# Designing a minibinder against a BrnT family toxin

The target is a BrnT family toxin from Spirochaetales, possibly one domain of the full protein. Its site combines a helical stretch bearing hydrophobic and polar side chains with neighboring strands that carry basic and aromatic ones.

Target sequence: MEFEWDDNKDFINTVKHGISFVETKMVFVDPLRVDIFDREHSDGEERWKVFGFAGGVLIVVSCTMDGNVIRIIFARKLTKKETEAYYYGYY

Starting binder, 87 residues: SIEDVIEELADLIRRYKNGEISIEELADLLLAVLERFGEEDFGFEVKVSSEELVAFVRAFEETDDDDEDNDPETLAKVILAYALAKQ

A model of the two together, with the target as the first chain:
Amino acid sequence: MEFEWDDNKDFINTVKHGISFVETKMVFVDPLRVDIFDREHSDGEERWKVFGFAGGVLIVVSCTMDGNVIRIIFARKLTKKETEAYYYGYY
Amino acid sequence: SIEDVIEELADLIRRYKNGEISIEELADLLLAVLERFGEEDFGFEVKVSSEELVAFVRAFEETDDDDEDNDPETLAKVILAYALAKQ
């Protein structure tokens, strides 16, 4: 499993959301993570939203998955609605 | 002051978003603002190039499809943080 990202997007995400892309790697080793296919944004490449814990904080990571390579697009903390869906299994 | 720098950067970004200036003109003007305040407010020589600023603005425009925050003040804060981090 290999990760890649745009360094400028990483910096923007860190300032806007307080989450660096290196921190998001923890979500992908979370055995309780939830992977949701992002049909609306999957145009020529598979886009996924991955929900899980990074450092005790529940986050969502938007990424593409192509073979063994995961490209991180953005990450943020869940909204209240998303948190309820995570715990109640409404995916 | 930091608030004044952010406001000046944000004003330039608003002009770009309004179509009043090109992205290349925006990058040059942003750099000029950062250079002016770098000596007085930050005590350092600015190390960011116009090309890096263009890339940053473009990355911001492409960022986060479900985040509607394209606020000029937010981008101004990110740009200032980037200029400071390059020191």
């Amino acid at each position: 499993m290999e990760f890649e990202w745009d360094d400028n997007k990483d910096f923007i995400n860190t300032v806007k959301h307080g989450i660096s892309f290196v921190e998001t790697k923890m979500v992908f080793v979370d055995p309780l993570r939830v992977d949701i296919f992002d049909r609306e944004h999957s145009d020529g490449e598979e886009r996924w939203k991955v929900f899980g814990f990074a450092g005790g904080v529940l986050i969502v990571v938007s990424c593409t998955m192509d073979g063994n390579v995961i490209r991180i697009i953005f990450a943020r903390k869940l909204t209240k609605k998303e948190t309820e869906a995570y715990y109640y299994g409404y995916y | 002051s930091i608030e004044d720098v952010i406001e000046e950067l944000a004003d330039l970004i608003r002009r770009y978003k309004n179509g009043e200036i090109s992205i290349e003109e925006l990058a040059d003007l942003l750099l000029a603002v950062l250079e002016r305040f770098g000596e007085e407010d930050f005590g350092f020589e600015v190390k960011v190039s116009s090309e890096e600023l263009v890339a940053f603005v473009r990355a911001f425009e492409e960022t986060d499809d479900d985040d509607e925050d394209n606020d000029p003040e937010t981008l101004a804060k990110v740009i200032l943080a980037y200029a400071l981090a390059k020191q």

The binder's helices 3 and 4 initially cover target Phe11, Ile12 and Val15, while the acidic loop between them reaches target Lys16, His17, Lys49 and Phe74. Every structure and outcome here is computed, and none is measured. Each candidate makes substitutions in the best binder so far, called the template, and is compared with it.

## 1. p.Ala59Ser

What does a hydroxyl at position 59 of helix 3 do?

Prediction: The candidate is a better predicted binder. Alanine only grazes target Asn8, Lys9 and Ile12, whereas serine hydrogen-bonds to target Asp6, plausibly a good use of a small polar group. Binder Glu68 and Asn70 also gain hydrogen bonds to target Lys16, although binder Glu62 now lies near the like-charged target Asp6. Ser59 joins the template.

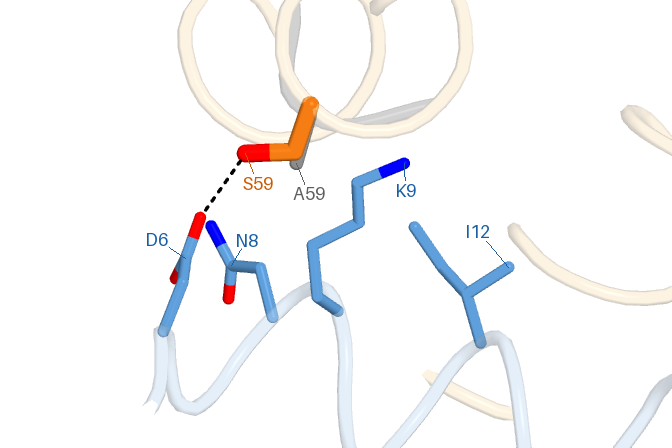
p.Ala59Ser beside target Asp6, Asn8, Lys9 and Ile12, with the old side chain gray, the new one orange and target residues blue. In every panel, a dashed line is a polar contact in that particular model; the text follows the consensus of the predictions, so the two can differ.

## 2. p.Asp65Asn

What happens when loop position 65 loses its charge?

Prediction: The score is essentially unchanged, and the template stays. Aspartate sits close to another acid, target Glu40. Asparagine removes that possible repulsion but finds no lasting partner.

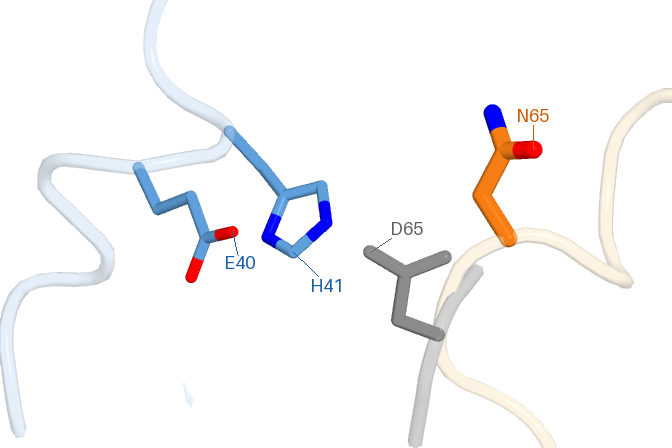
p.Asp65Asn with target Glu40 and His41.

## 3. p.Phe60Tyr

How does a hydroxyl on this helix 3 ring fare?

Prediction: The candidate performs like the template in silico and is set aside. Either ring rests against target Ile12, and the hydroxyl gains no partner. The new bonds to target Lys16 disappear at no evident cost.

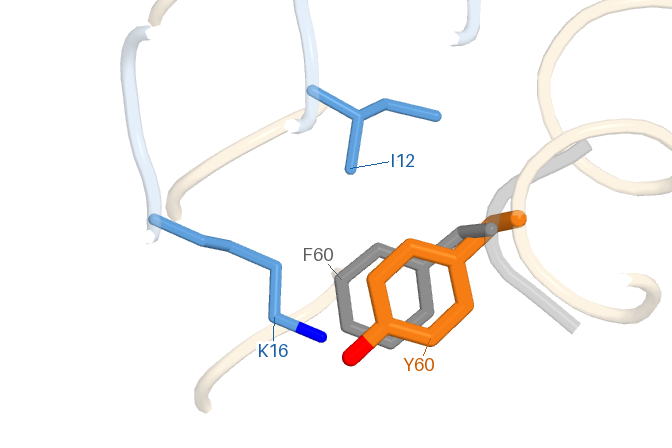
p.Phe60Tyr with target Ile12 and Lys16.

## 4. p.Asp67Phe

What follows from an aromatic ring at loop position 67?

Prediction: This is a far poorer predicted binder, and it is dropped. Aspartate forms a salt bridge with target Lys16, hydrogen-bonds to target His17 and touches target Phe74. With phenylalanine, the binder cannot be placed reliably; a bulky, nonpolar ring may fit badly in this partly polar spot.

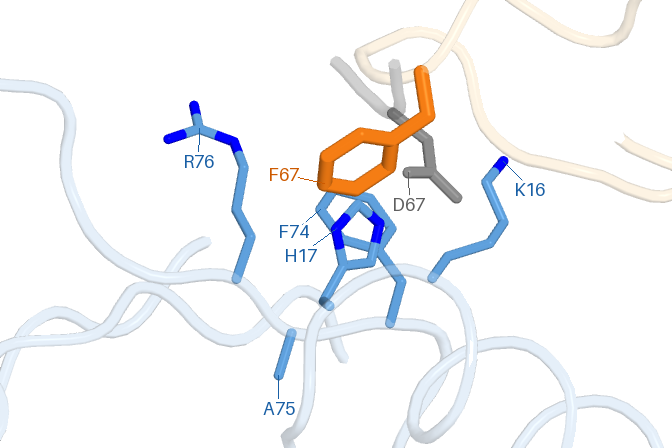
p.Asp67Phe with target Lys16, His17 and Phe74.

## 5. p.Ala55Pro/p.Phe56Ala

How do a proline and an alanine fare in helix 3?

Prediction: The pair is expected to destabilize the complex greatly and is discarded. In the template, Ala55 brushes target Asn8, and Phe56 covers target Asn8, Phe11 and Ile12. No dependable binding arrangement emerges afterward. Proline could distort the helix and alanine removes hydrophobic surface, but their effects cannot be separated.

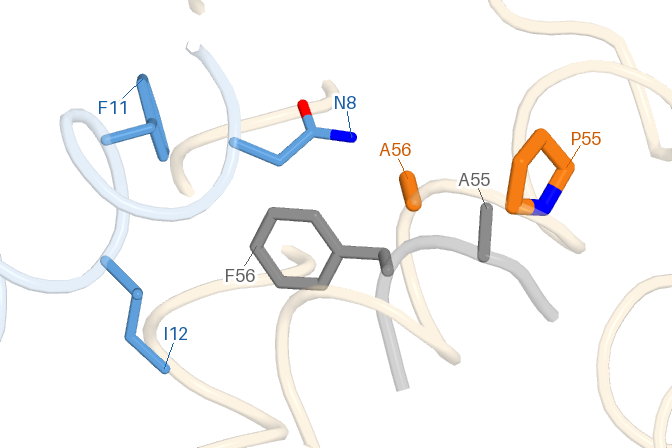
p.Ala55Pro/p.Phe56Ala with target Asn8, Phe11 and Ile12.

## 6. p.Asp66Asn

What does an amide do at loop position 66?

Prediction: Predicted binding holds level, so Asp66 remains. The salt bridge to target Lys49 gives way to hydrogen bonds with target Lys49 and Asp38, while contact with target Phe74 persists. A neutral polar group apparently serves equally well.

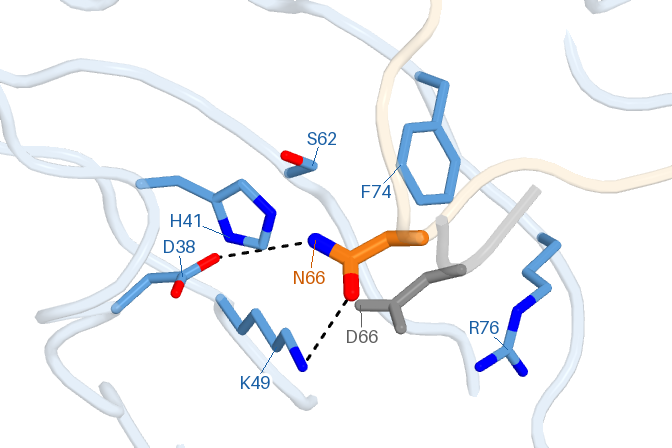
p.Asp66Asn with target Asp38, Lys49 and Phe74.

## 7. p.Ala55Tyr/p.Tyr82Thr

What if helix 3 gains a ring while helix 4 loses one?

Prediction: The candidate underperforms severely in silico and is not kept. Ala55 had little contact beyond a brush with target Asn8, and Tyr82 lay against target Phe11. The binder's placement becomes uncertain. Crowding at 55, lost packing at 82, or both could be responsible.

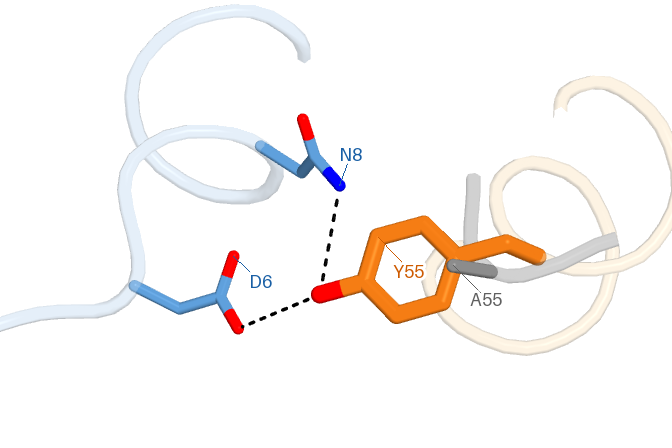
p.Ala55Tyr with target Asp6 and Asn8.

## 8. p.Asp64Tyr

How does tyrosine compare with aspartate at loop position 64?

Prediction: It is inferior by the score, and Asp64 stays. Aspartate pairs with target Arg47, hydrogen-bonds to target Ser62 and touches target Phe74. Tyrosine leans on target His41, Arg47 and Phe74 without those polar bonds, and binder Asp67 loses its bond to target His17. Packing seems a poor exchange for charge pairing here.

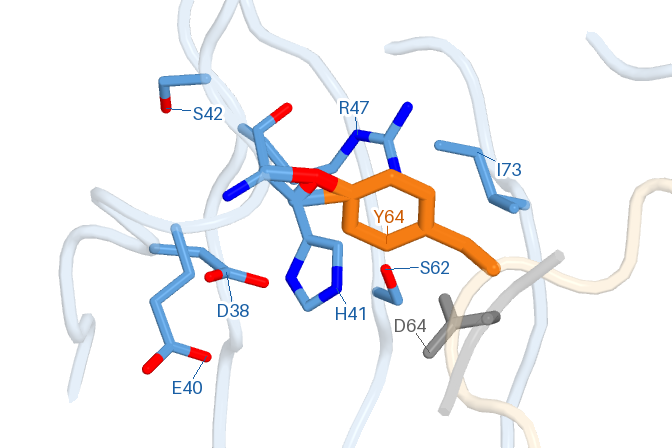
p.Asp64Tyr with target His41, Arg47 and Ser62.

## 9. p.Phe60Leu

What does an aliphatic side chain do at position 60 of helix 3?

Prediction: The candidate is an equivalent predicted binder, leaving the template unchanged. Leucine meets target Ile12 just as both rings do, suggesting that hydrophobic contact is sufficient. Helix 4 picks up contacts with target Val15 and Lys16, without net benefit.

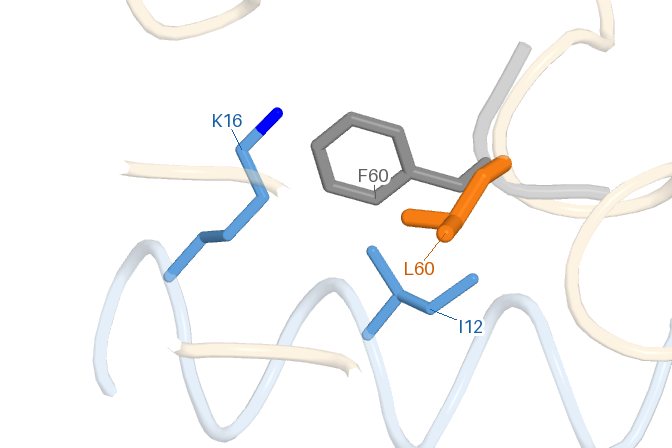
p.Phe60Leu with target Ile12 and Lys16.

## 10. p.Phe56Leu/p.Val78Ile

What comes of a smaller hydrophobe in helix 3 and a larger one in helix 4?

Prediction: Together they are predicted to stabilize the complex. Leu56 keeps target Asn8 and Ile12 but gives up target Phe11. Where the template's Val78 touches only target Ile12, Ile78 also reaches target Phe11, Val15 and Lys16. The pair may fit the target helix more snugly, though neither substitution can be credited alone. Both enter the template.

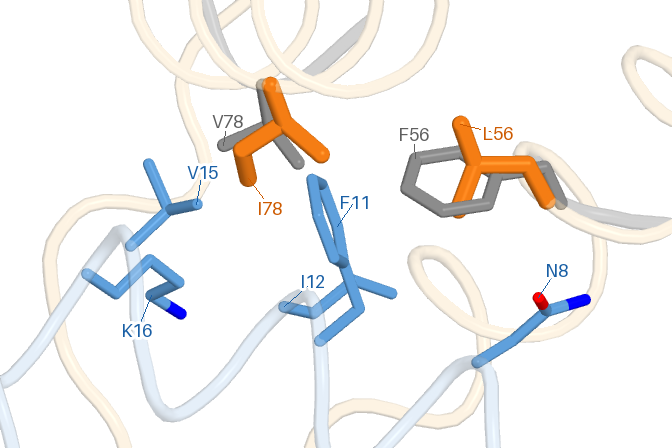
p.Phe56Leu/p.Val78Ile with target Asn8, Phe11, Ile12, Val15 and Lys16.

## 11. p.Asp67Glu/p.Ala81Met

How do longer side chains in the loop and helix 4 fare?

Prediction: The result is a poorer predicted binder and is dropped. Glu67 keeps the hydrogen bond to target His17 but loses target Lys16 and Phe74, and binder Asp66 parts from target Lys49. Met81 adds target Val15 to alanine's contact with target Phe11. A disturbed loop may outweigh that gain, but either substitution could be at fault.

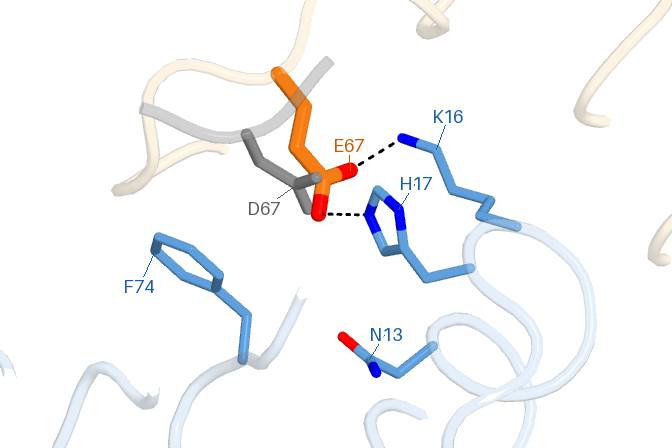
p.Asp67Glu with target Lys16, His17 and Phe74.

## 12. p.Asp64Glu/p.Ala81Leu

What about a longer acid at 64 with leucine at 81?

Prediction: The pair ties with the template by the score and is not adopted. Glu64 retains the salt bridge to target Arg47 and adds contact with target Ile73. Leu81 reaches target Val15 as well as Phe11, while binder Ala85 loses target Phe11. Gains and losses may cancel.

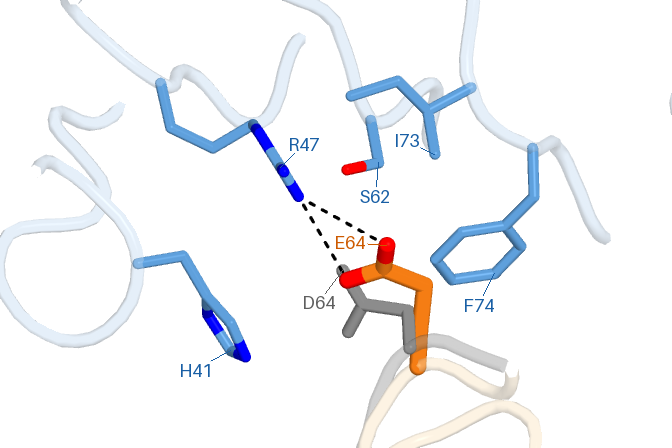
p.Asp64Glu with target Arg47, Ile73 and Phe74.

## 13. p.Asp64Glu

What does the longer acid do alone?

Prediction: Modelled stability is about the same, so Asp64 remains. Glutamate trades contact with target Phe74 for target His41 and again pairs with target Arg47. Either acid seems adequate, even with binder Asp66 losing target Lys49. By comparison, Leu81 appears to have added little.

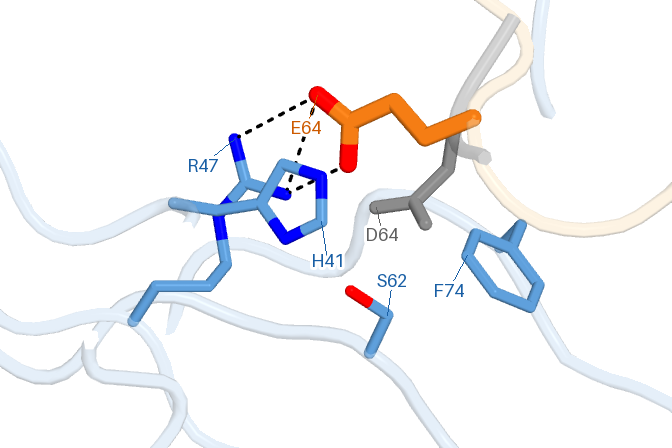
p.Asp64Glu with target His41, Arg47 and Phe74.

## 14. p.Tyr82Ala

What happens when position 82 of helix 4 shrinks to a methyl group?

Prediction: The candidate underperforms in silico, and Tyr82 stays. Alanine still touches target Phe11, but binder Ala85 no longer does, and binder Asp66 loses a backbone hydrogen bond with target Arg76. The ring probably covers target Phe11 more fully, which would also fit the earlier result involving threonine.

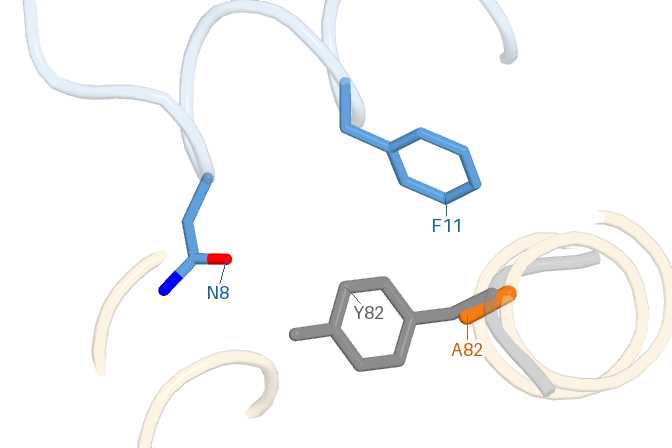
p.Tyr82Ala with target Asn8 and Phe11.

## 15. p.Asp67Ser

How does a small, neutral side chain fare at loop position 67?

Prediction: It matches the template in silico and is not carried forward. Serine hardly reaches target Lys16 and His17, but binder Asp65 takes over the salt bridge, the hydrogen bond and the contact with target Phe74. The loop can apparently compensate for a small residue here, so phenylalanine's problem may have been bulk more than lost charge.

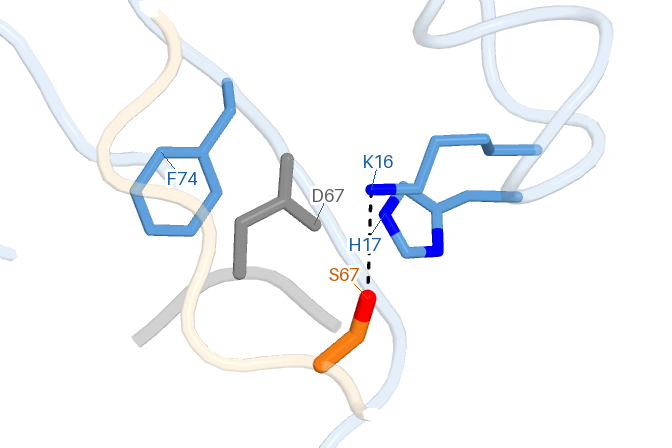
p.Asp67Ser with target Lys16, His17 and Phe74.

## 16. p.Ile78Leu

What does moving the side-chain branch do at position 78 of helix 4?

Prediction: The candidate is far inferior by the score, so Ile78 is retained. Both isomers touch target Phe11, Ile12, Val15 and Lys16, and a few loop contacts shift. The contacts do not explain so large a drop. The beta-branched shape shared by valine and isoleucine may matter.

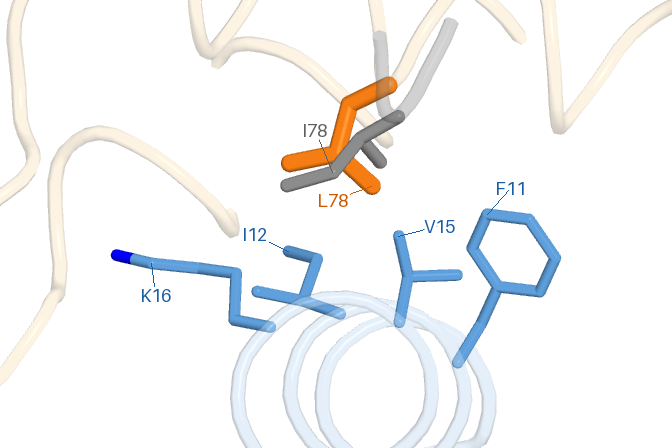
p.Ile78Leu with target Phe11, Ile12, Val15 and Lys16.

## 17. p.Leu56Thr

What does threonine do at position 56 of helix 3?

Prediction: It makes a much poorer predicted binder and is discarded. Leucine nestles against target Asn8 and Ile12, whereas threonine leaves the binder without a reliable placement. Shorter, more polar and less suited to helices, it probably cannot supply the packing that leucine or phenylalanine provides.

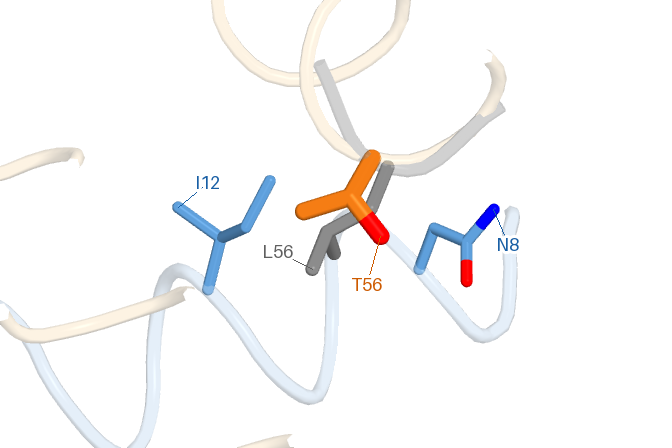
p.Leu56Thr with target Asn8 and Ile12.

## 18. p.Thr63Met

What does methionine do at loop position 63?

Prediction: The candidate outperforms the template in silico and replaces it. Threonine has no consistent target partner, while methionine contacts target Lys9, Ile12, Asn13 and Phe74. Its long, flexible side chain plausibly fills space between the target's helix and strand. Binder Asp65 gains target His17 and Phe74, as binder Asp66 loses several contacts.

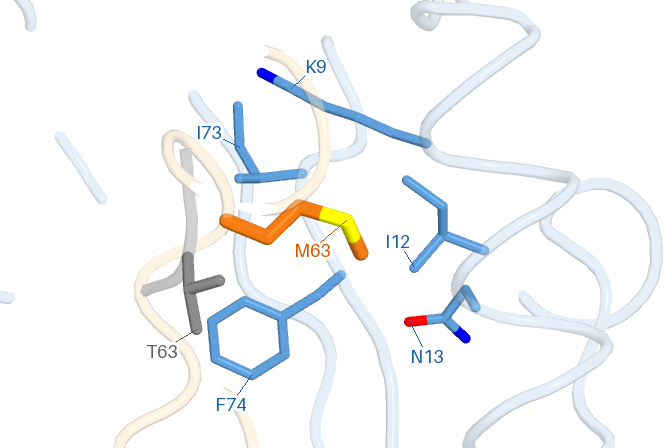
p.Thr63Met with target Lys9, Ile12, Asn13 and Phe74.

## The resulting design

The best design carries p.Phe56Leu/p.Ala59Ser/p.Thr63Met/p.Val78Ile. It is a far better predicted binder than the start, with a confidently modelled interface.

Final sequence: SIEDVIEELADLIRRYKNGEISIEELADLLLAVLERFGEEDFGFEVKVSSEELVALVRSFEEMDDDDEDNDPETLAKIILAYALAKQ

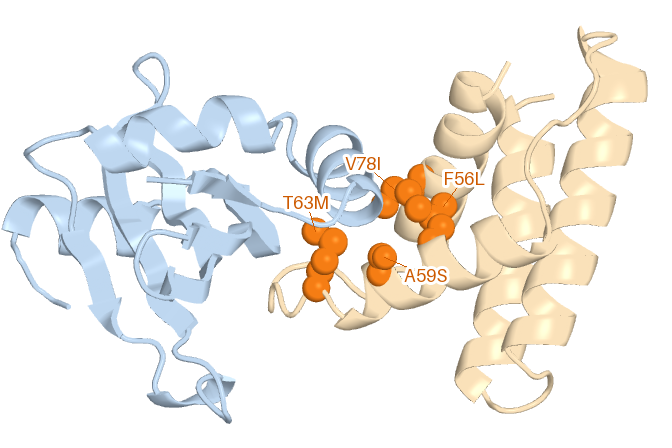
The final complex, target pale blue and binder pale orange, with side chains that differ from the start as orange spheres.

## What this target wants from a binder

The predictions favor hydrophobic cover over target Phe11, Ile12 and Val15. On the binder, that means leucine at 56 together with isoleucine at 78, a sizable hydrophobic residue at 60, and tyrosine at 82. Methionine at 63 extends this packing to target Phe74, while enlarging Ala81 shows no benefit.

Around that core, they favor serine at 59 for target Asp6 and an acid at 64 for target Arg47. Binder positions 65 to 67 tolerate the small, neutral polar residues tried singly, sometimes by trading partners.

They disfavor threonine at 56, leucine at 78, alanine at 82, and aromatic rings at 64 or 67. Proline and tyrosine at 55 are also suspect, though each was tested only alongside another substitution.